The site on this Rieske domain-containing protein is made largely of loops, where exposed backbone and histidines sit among hydrophobic and charged side chains. An antibody must cover the greasy patches while finding partners for the polar groups it takes out of water. All structures and outcomes here come from computational prediction, not from experiment.

Target: MEIKKKKDMLEKGKLVVISEKPKVIVYFDGEKYFAFNGICSHAKWPLELGTVDDCTLTCVGHGWGYNITNGECKTNPGRGLKSYMVSDDGENIIIREKDV

Starting antibody Fv: VH: DVQLQESGPSLVKPSQTLSLTCSVTGDSVEAQAWSWIRKFPGNRLEYMGYVDIEGDTYYNPSLKSRISITRDTSKNQYYLDLNSVTTEDTATYYCANDPDGYWGQGTLVTVSA VL: DIVLTQSPATLSVTPGNSVSLSCRASQSVKKNLHWYQQKSHESPRLLIKAASTRVSGIPSRFSGSGSGTDFTLSINSVETEDFGMYFCQQAFNDHATFGGGTKLEIK

Predicted structure:
């Protein structure tokens, strides 16, 4: 699966929903784009309502924290988020499934 | 639409276990997180605990020695067991879901001799 | 435990006037703060989630603001159906707590 999105929609420091089915959100930290599942793995809260601080996304439901660079759950190992590969062609980002 | 309905005894004697059932319709009990909340006389709400979508439980520390929340996916139900009750456990008990915030009607449980 | 302190305990208002209800947390909950309404003989209803996100179907006269420790629920032009109890709730660190509530009543 491949999703293509114009970079001008992706403001630094914002969690942006770029797809609803599957739900995918993107975070731009000013240098890199990170893409991951937009549904909290704990209780299905929408993750775009959360906050990002020092590479940690905090869900607004129960405060679970996820490392945005790899999707790992800091509070509950093994309960992480699906993350995606992101490439940059200059005008767009391209989001793909990881090869595993 | 999701609907929740509490059921169980309305009267429990001190030192016994209070056991309640929440019956869920309109969604799978595995699809969301499910909680128990109680309202004491005087309108104070206490969040008792919840079970998450993977079946892990999280309890109010003040209750953790006495509380158990379980679910049965084949019956689409989840349960509250509260051990060693006292008259201070008299309250209206609600089941509720996350993140949509739907609550059952509530069931009054009185603890008295 | 994260203690949520709501003020005032009771708020008397004439319909048509606007009010603000306060919820203060004993430590930062970031935006993990939710508002419920409970009318007499009804179950609580979620109004605002994540400090400021209004739930679908909730009238636009309700709004929430704040982050960290200080939160406000605002009701512009109170209507007669708005009277009842209002509770704030947080679930940070998997331990949910409620505030003590604010009773909104007719003056």

Residues are numbered sequentially along each chain, not by an antibody numbering scheme. Each mutant is built on and compared with the template, the best design so far.

## Heavy-chain I53→L and light-chain N32→I

Heavy-chain I53 lies against target H42 and K44, sharing a backbone hydrogen bond with H42. Light-chain N32 touches target V60 and hydrogen bonds to the C59 backbone. Changing both is computed to be neutral, so the template stays. Leucine keeps its predecessor's contacts and adds target A43, while I32 keeps V60 but loses the hydrogen bond. Each mutation may be harmless, or their effects may cancel.

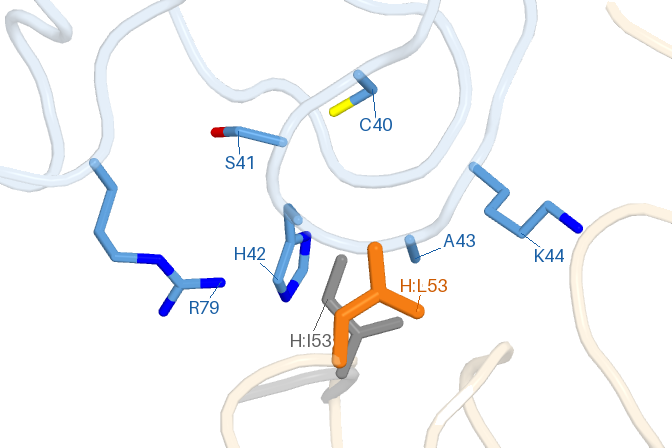
Heavy-chain I53→L beside target H42, A43 and K44, with the old side chain gray, the new one orange and target residues blue. Here and below, any dashes link polar atoms that lie close in one sampled model; the text follows the consensus of the predictions, so the two can differ.

## Light-chain N93→S

N93, in CDR-L3, makes a backbone hydrogen bond with target H62. The mutant performs on a par with the template in silico and is set aside. Serine only grazes H62, but light-chain A91 gains a backbone bond to target G63, so the loop may be trading one attachment for another.

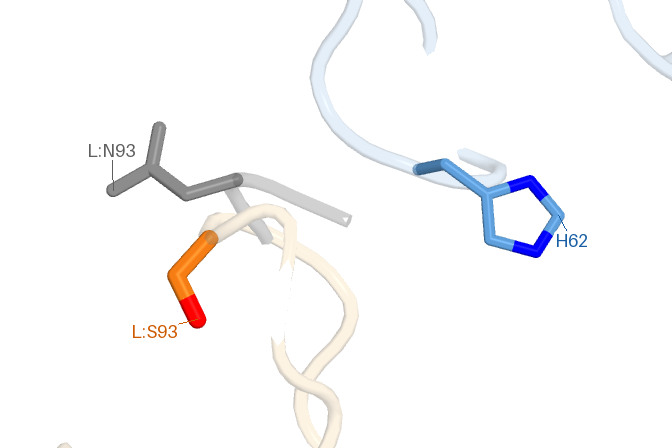
Light-chain N93→S beside target H62.

## Light-chain A96→P

A96, later in the same loop, has no consistent contact with the target. Proline outperforms it in silico, giving a new template. P96 just brushes target H62, and light-chain A91 gains a backbone bond to target G63, although some nearby packing is lost. The proline ring may restrain the loop in a useful shape.

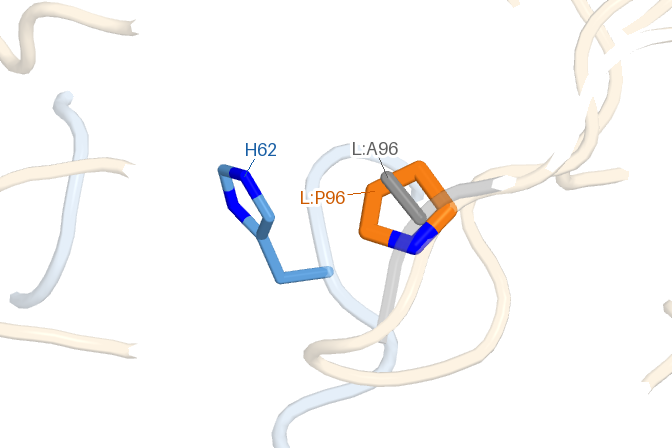
Light-chain A96→P near target H62.

## Heavy-chain D98→E

D98, in CDR-H3, rests against target W45 and hydrogen bonds to H62. Lengthening it is computed to be favorable, and E98 is carried forward. Glutamate makes only slight contact with W45 and lacks the H62 bond, while light-chain P96 settles against H62. These contacts do not clearly explain the gain.

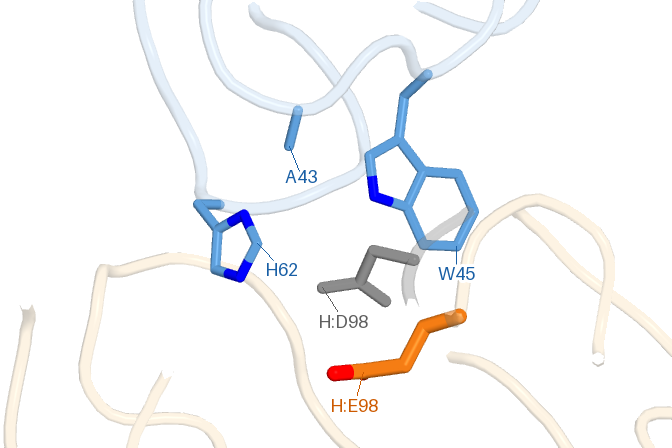
Heavy-chain D98→E with target A43, W45 and H62.

## Heavy-chain I53→L

In this template, I53 touches target S41, H42 and K44. Leucine, now tested alone, makes no appreciable difference in silico, and isoleucine stays. L53 exchanges S41 for A43 and keeps the backbone bond to H42, suggesting that either aliphatic shape fits.

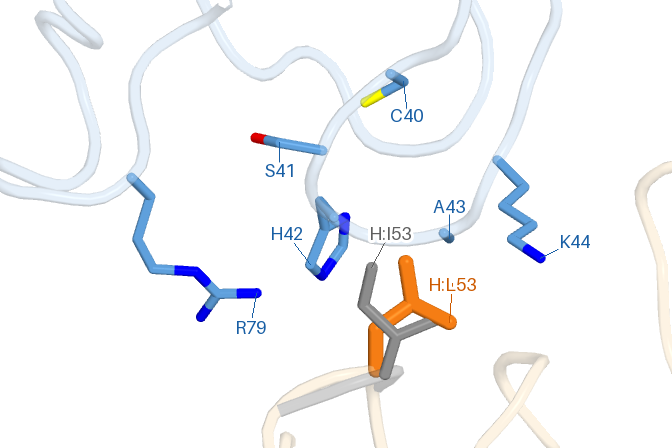
Heavy-chain I53→L along target C40 to K44, with R79.

## Light-chain A50→T

A50, in CDR-L2, sits against the hydrophobic target residues L49 and V60. Threonine is computed to be strongly unfavorable and is rejected. It touches the same residues, so the likely trouble is fitting a branched side chain and its hydroxyl into a snug nonpolar space.

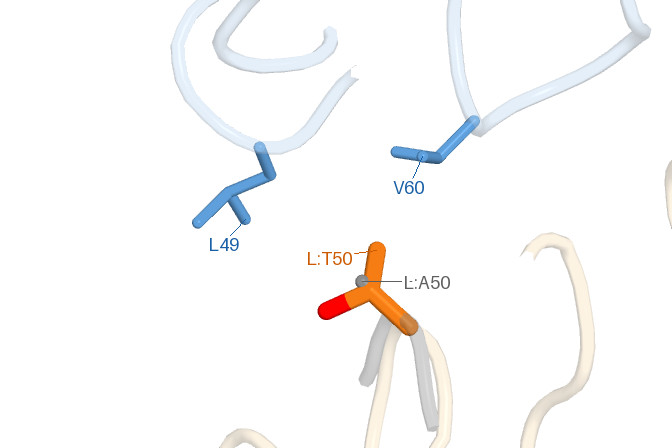
Light-chain A50→T against target L49 and V60.

## Light-chain A91→H

A91 uses its backbone to hydrogen bond with target H62 and G63. The mutant underperforms in silico by a wide margin, leaving the template in place. Histidine keeps those bonds, contacts target G61 and hydrogen bonds to its backbone. Despite the added contacts, the ring is probably too bulky where the two backbones approach so closely.

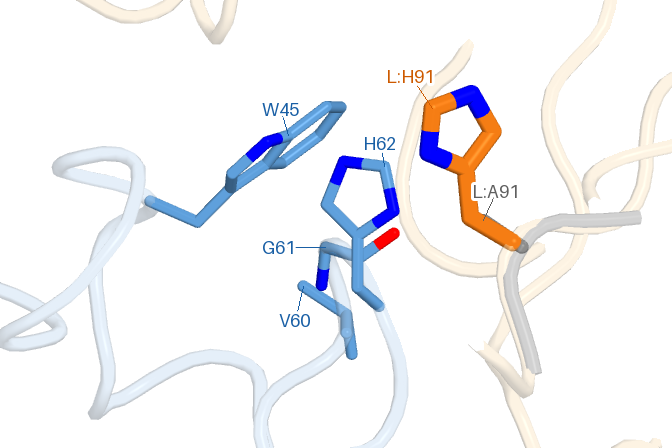
Light-chain A91→H with target W45, V60, G61 and H62.

## Light-chain L33→V and F92→Y

L33 makes no regular contact with the target, and F92 only skims target T58, H62 and G63. Together the mutations outperform the template in silico, and both are adopted. Their contacts are essentially unchanged and offer no explanation. Internal loop packing or a more polar exposed ring could matter, but neither mutation can be credited separately.

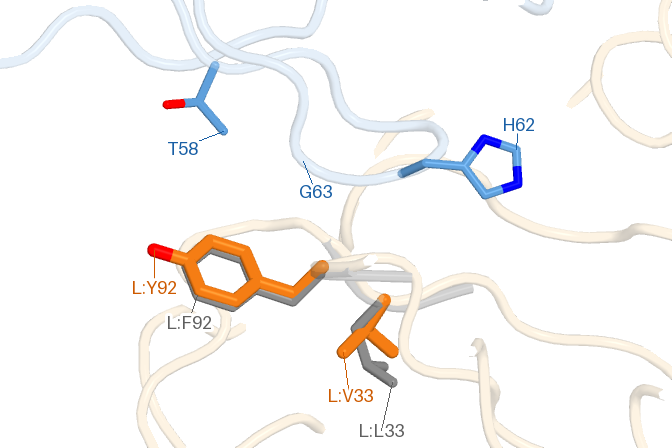
Light-chain F92→Y and L33→V, with target T58, H62 and G63.

## Heavy-chain I53→Y

I53 still lies along target S41, H42 and K44. An aromatic replacement is computed to be unfavorable and is not kept. Tyrosine preserves those contacts and adds a hydrogen bond to the S41 backbone. Since leucine is tolerated, the ring's size or polarity may cost more than that bond returns.

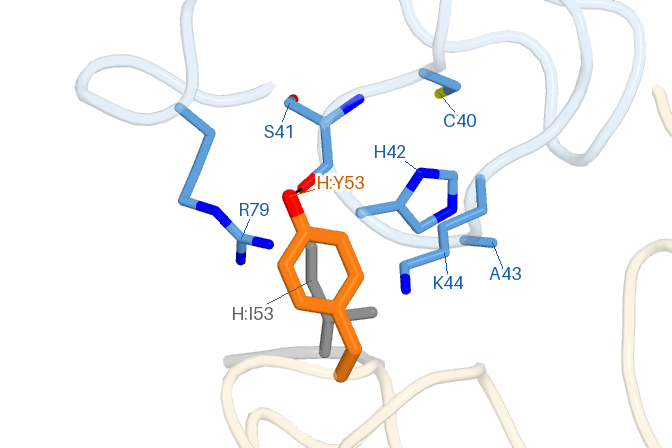
Heavy-chain I53→Y along target C40 to K44, with R79.

## Light-chain P96→A

P96 rests against target H62. Restoring alanine comes out about even in silico, so proline remains. The H62 contact disappears, while heavy-chain E98 gains hydrogen bonds to target W45 and H62. Proline's earlier advantage may therefore depend on its surroundings, which have since changed.

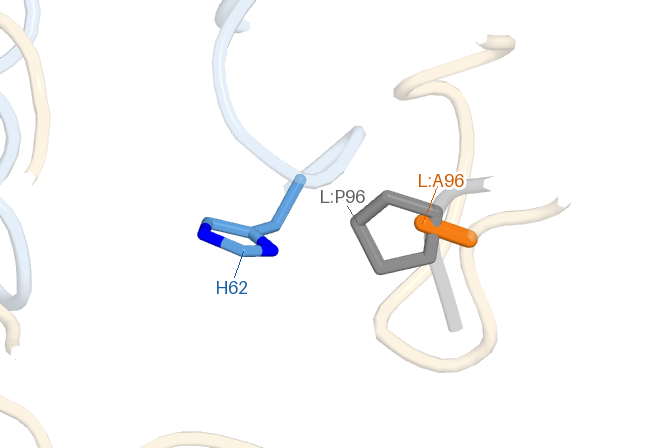
Light-chain P96→A near target H62.

## Light-chain N32→R and D94→K

N32 hydrogen bonds to the target C59 backbone and touches V60, while D94 hydrogen bonds to target W64. This mutant underperforms badly in silico and is discarded. R32 lies against target T58 and V60, and K94 merely grazes H62. Both original hydrogen bonds vanish, as does the one from light-chain K30 to target T58. Lost bonds or added positive charge could be responsible, and the two mutations cannot be separated.

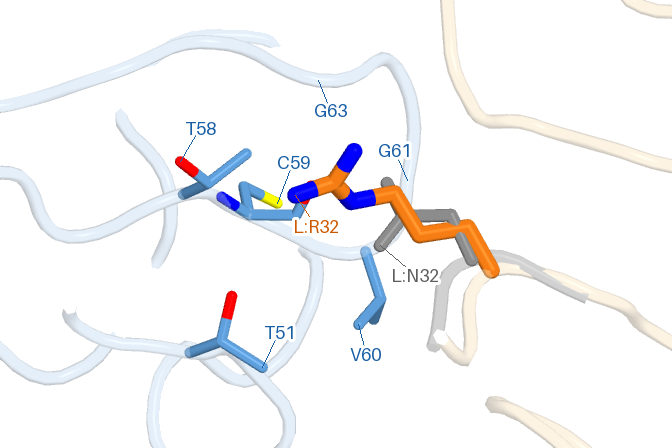
Light-chain N32→R with target T51, T58, C59, V60, G61 and G63.

## Light-chain N32→D

Here the amide that reaches the target C59 backbone, beside V60, becomes a carboxylate of similar size. The change is computed to be highly unfavorable, and asparagine stays. D32 touches V60 but cannot donate a hydrogen bond to a backbone carbonyl, and light-chain K30 loses target T51 and T58. Because the earlier mutant containing I32 loses the C59 bond at no net cost, placing a charge here is probably part of the penalty.

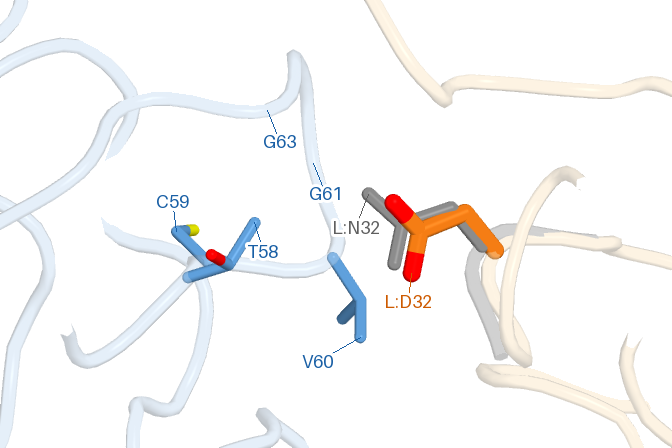
Light-chain N32→D beside target T58, C59, V60, G61 and G63.

## Light-chain N93→P

In the current template, N93 has only glancing contact with target H62 and G63. Proline underperforms in silico and is dropped. It still brushes H62, but light-chain A91 loses its contact with target G61 and its backbone bond to H62. Given the earlier tolerance of serine, proline's rigid backbone and missing amide hydrogen are plausible causes.

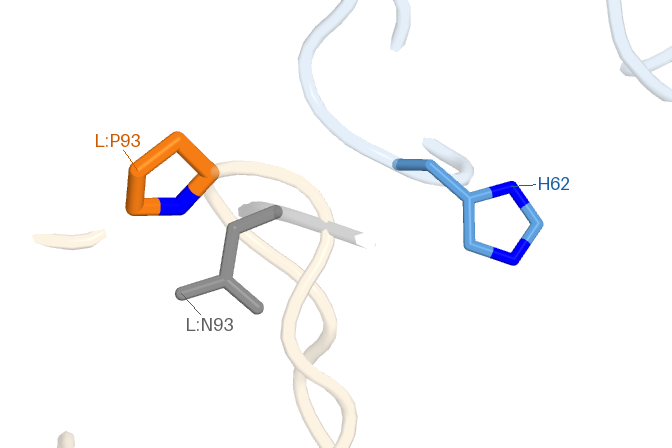
Light-chain N93→P beside target H62.

## Light-chain A91→V

A91 now touches target G61 as well as bonding to the H62 and G63 backbone. Valine is computed to be unfavorable, so alanine is retained. V91 keeps G61 but loses the backbone bonds, and heavy-chain Y50 loses its hydrogen bond to target H42. As with histidine, the likely problem is too little room.

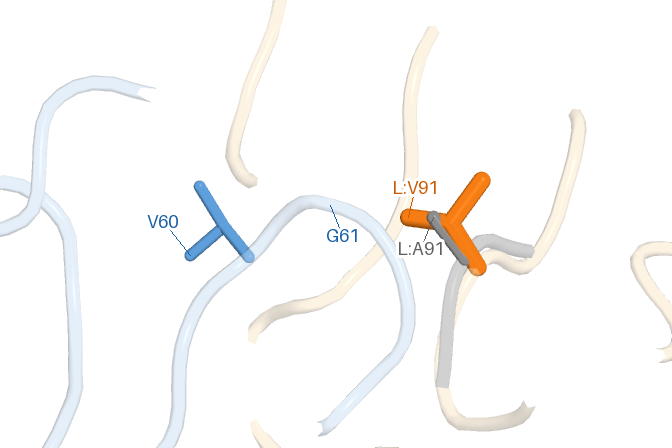
Light-chain A91→V beside target V60 and G61.

## Heavy-chain P99→I and light-chain N32→V

Heavy-chain P99 lies against target W45, and light-chain N32 holds the target C59 backbone and touches V60. The pair greatly underperforms the template in silico and is not adopted. I99 extends to target G61 and H62, while V32 keeps only V60. A less restrained CDR-H3, crowding or the missing C59 bond could each contribute, and this mutant cannot distinguish them.

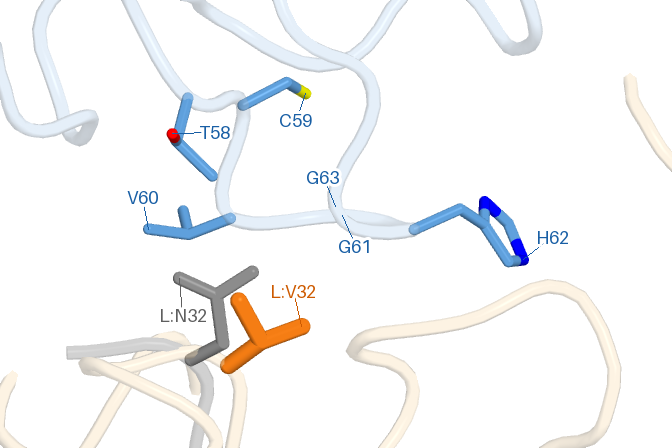
Light-chain N32→V beside target T58 to G63.

## Light-chain K31→T

K31, in CDR-L1, hydrogen bonds to the backbone of target L49. Shortening it is computed to be roughly neutral, and the template is unchanged. Threonine instead touches target T51, which light-chain K30 releases. This position seems able to exchange contacts at little cost.

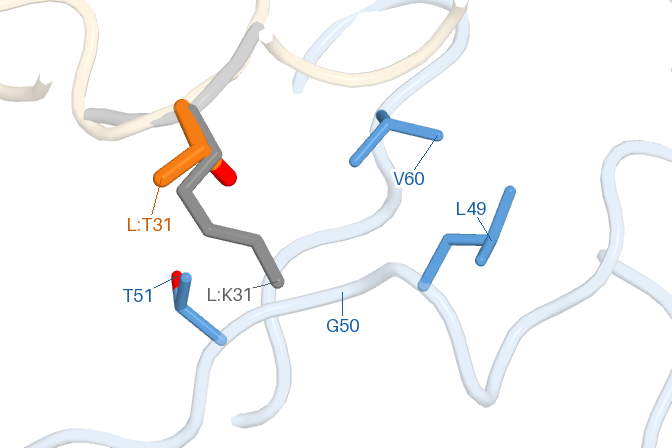
Light-chain K31→T with target L49, G50, T51 and V60.

## What the predictions favor

The best design carries heavy-chain D98→E and light-chain L33→V, F92→Y and A96→P. It far outperforms the starting antibody in silico, and its interface is predicted with moderate confidence.

Final design: VH: DVQLQESGPSLVKPSQTLSLTCSVTGDSVEAQAWSWIRKFPGNRLEYMGYVDIEGDTYYNPSLKSRISITRDTSKNQYYLDLNSVTTEDTATYYCANEPDGYWGQGTLVTVSA VL: DIVLTQSPATLSVTPGNSVSLSCRASQSVKKNVHWYQQKSHESPRLLIKAASTRVSGIPSRFSGSGSGTDFTLSINSVETEDFGMYFCQQAYNDHPTFGGGTKLEIK

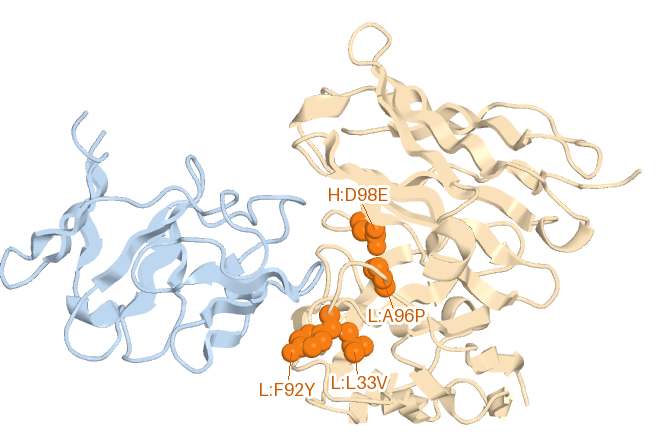
The final complex, with the target pale blue, the antibody pale orange and side chains that differ from the start shown as orange spheres.

In the model, heavy-chain Y50, D52 and I53 surround target H42, and heavy-chain D52 and D56 form salt bridges with target R79. Heavy-chain E98 and P99 join light-chain H34 and K49 around target W45. Of these, only positions 53, 98 and 99 are mutated here. The predictions favor isoleucine or leucine over tyrosine at 53 and glutamate over aspartate at 98, while 99 is never tested alone.

On the light chain, they favor alanine at 50, against target L49 and V60, and at 91, where backbone meets target H62 and G63. They support neutral asparagine at 32, facing target C59, and keeping V33 and Y92 as a pair. D94 provides a hydrogen bond to target W64, though its separate worth is unknown. Position 31 accepts threonine, 93 accepts serine, and the preference for proline at 96 depends on context.

The changes to avoid are extra bulk at light-chain 50 and 91, aspartate and possibly any charge at light-chain 32, and proline at light-chain 93. Across this site, the predictions favor a close fit to the target's loops over large side chains that simply add contacts.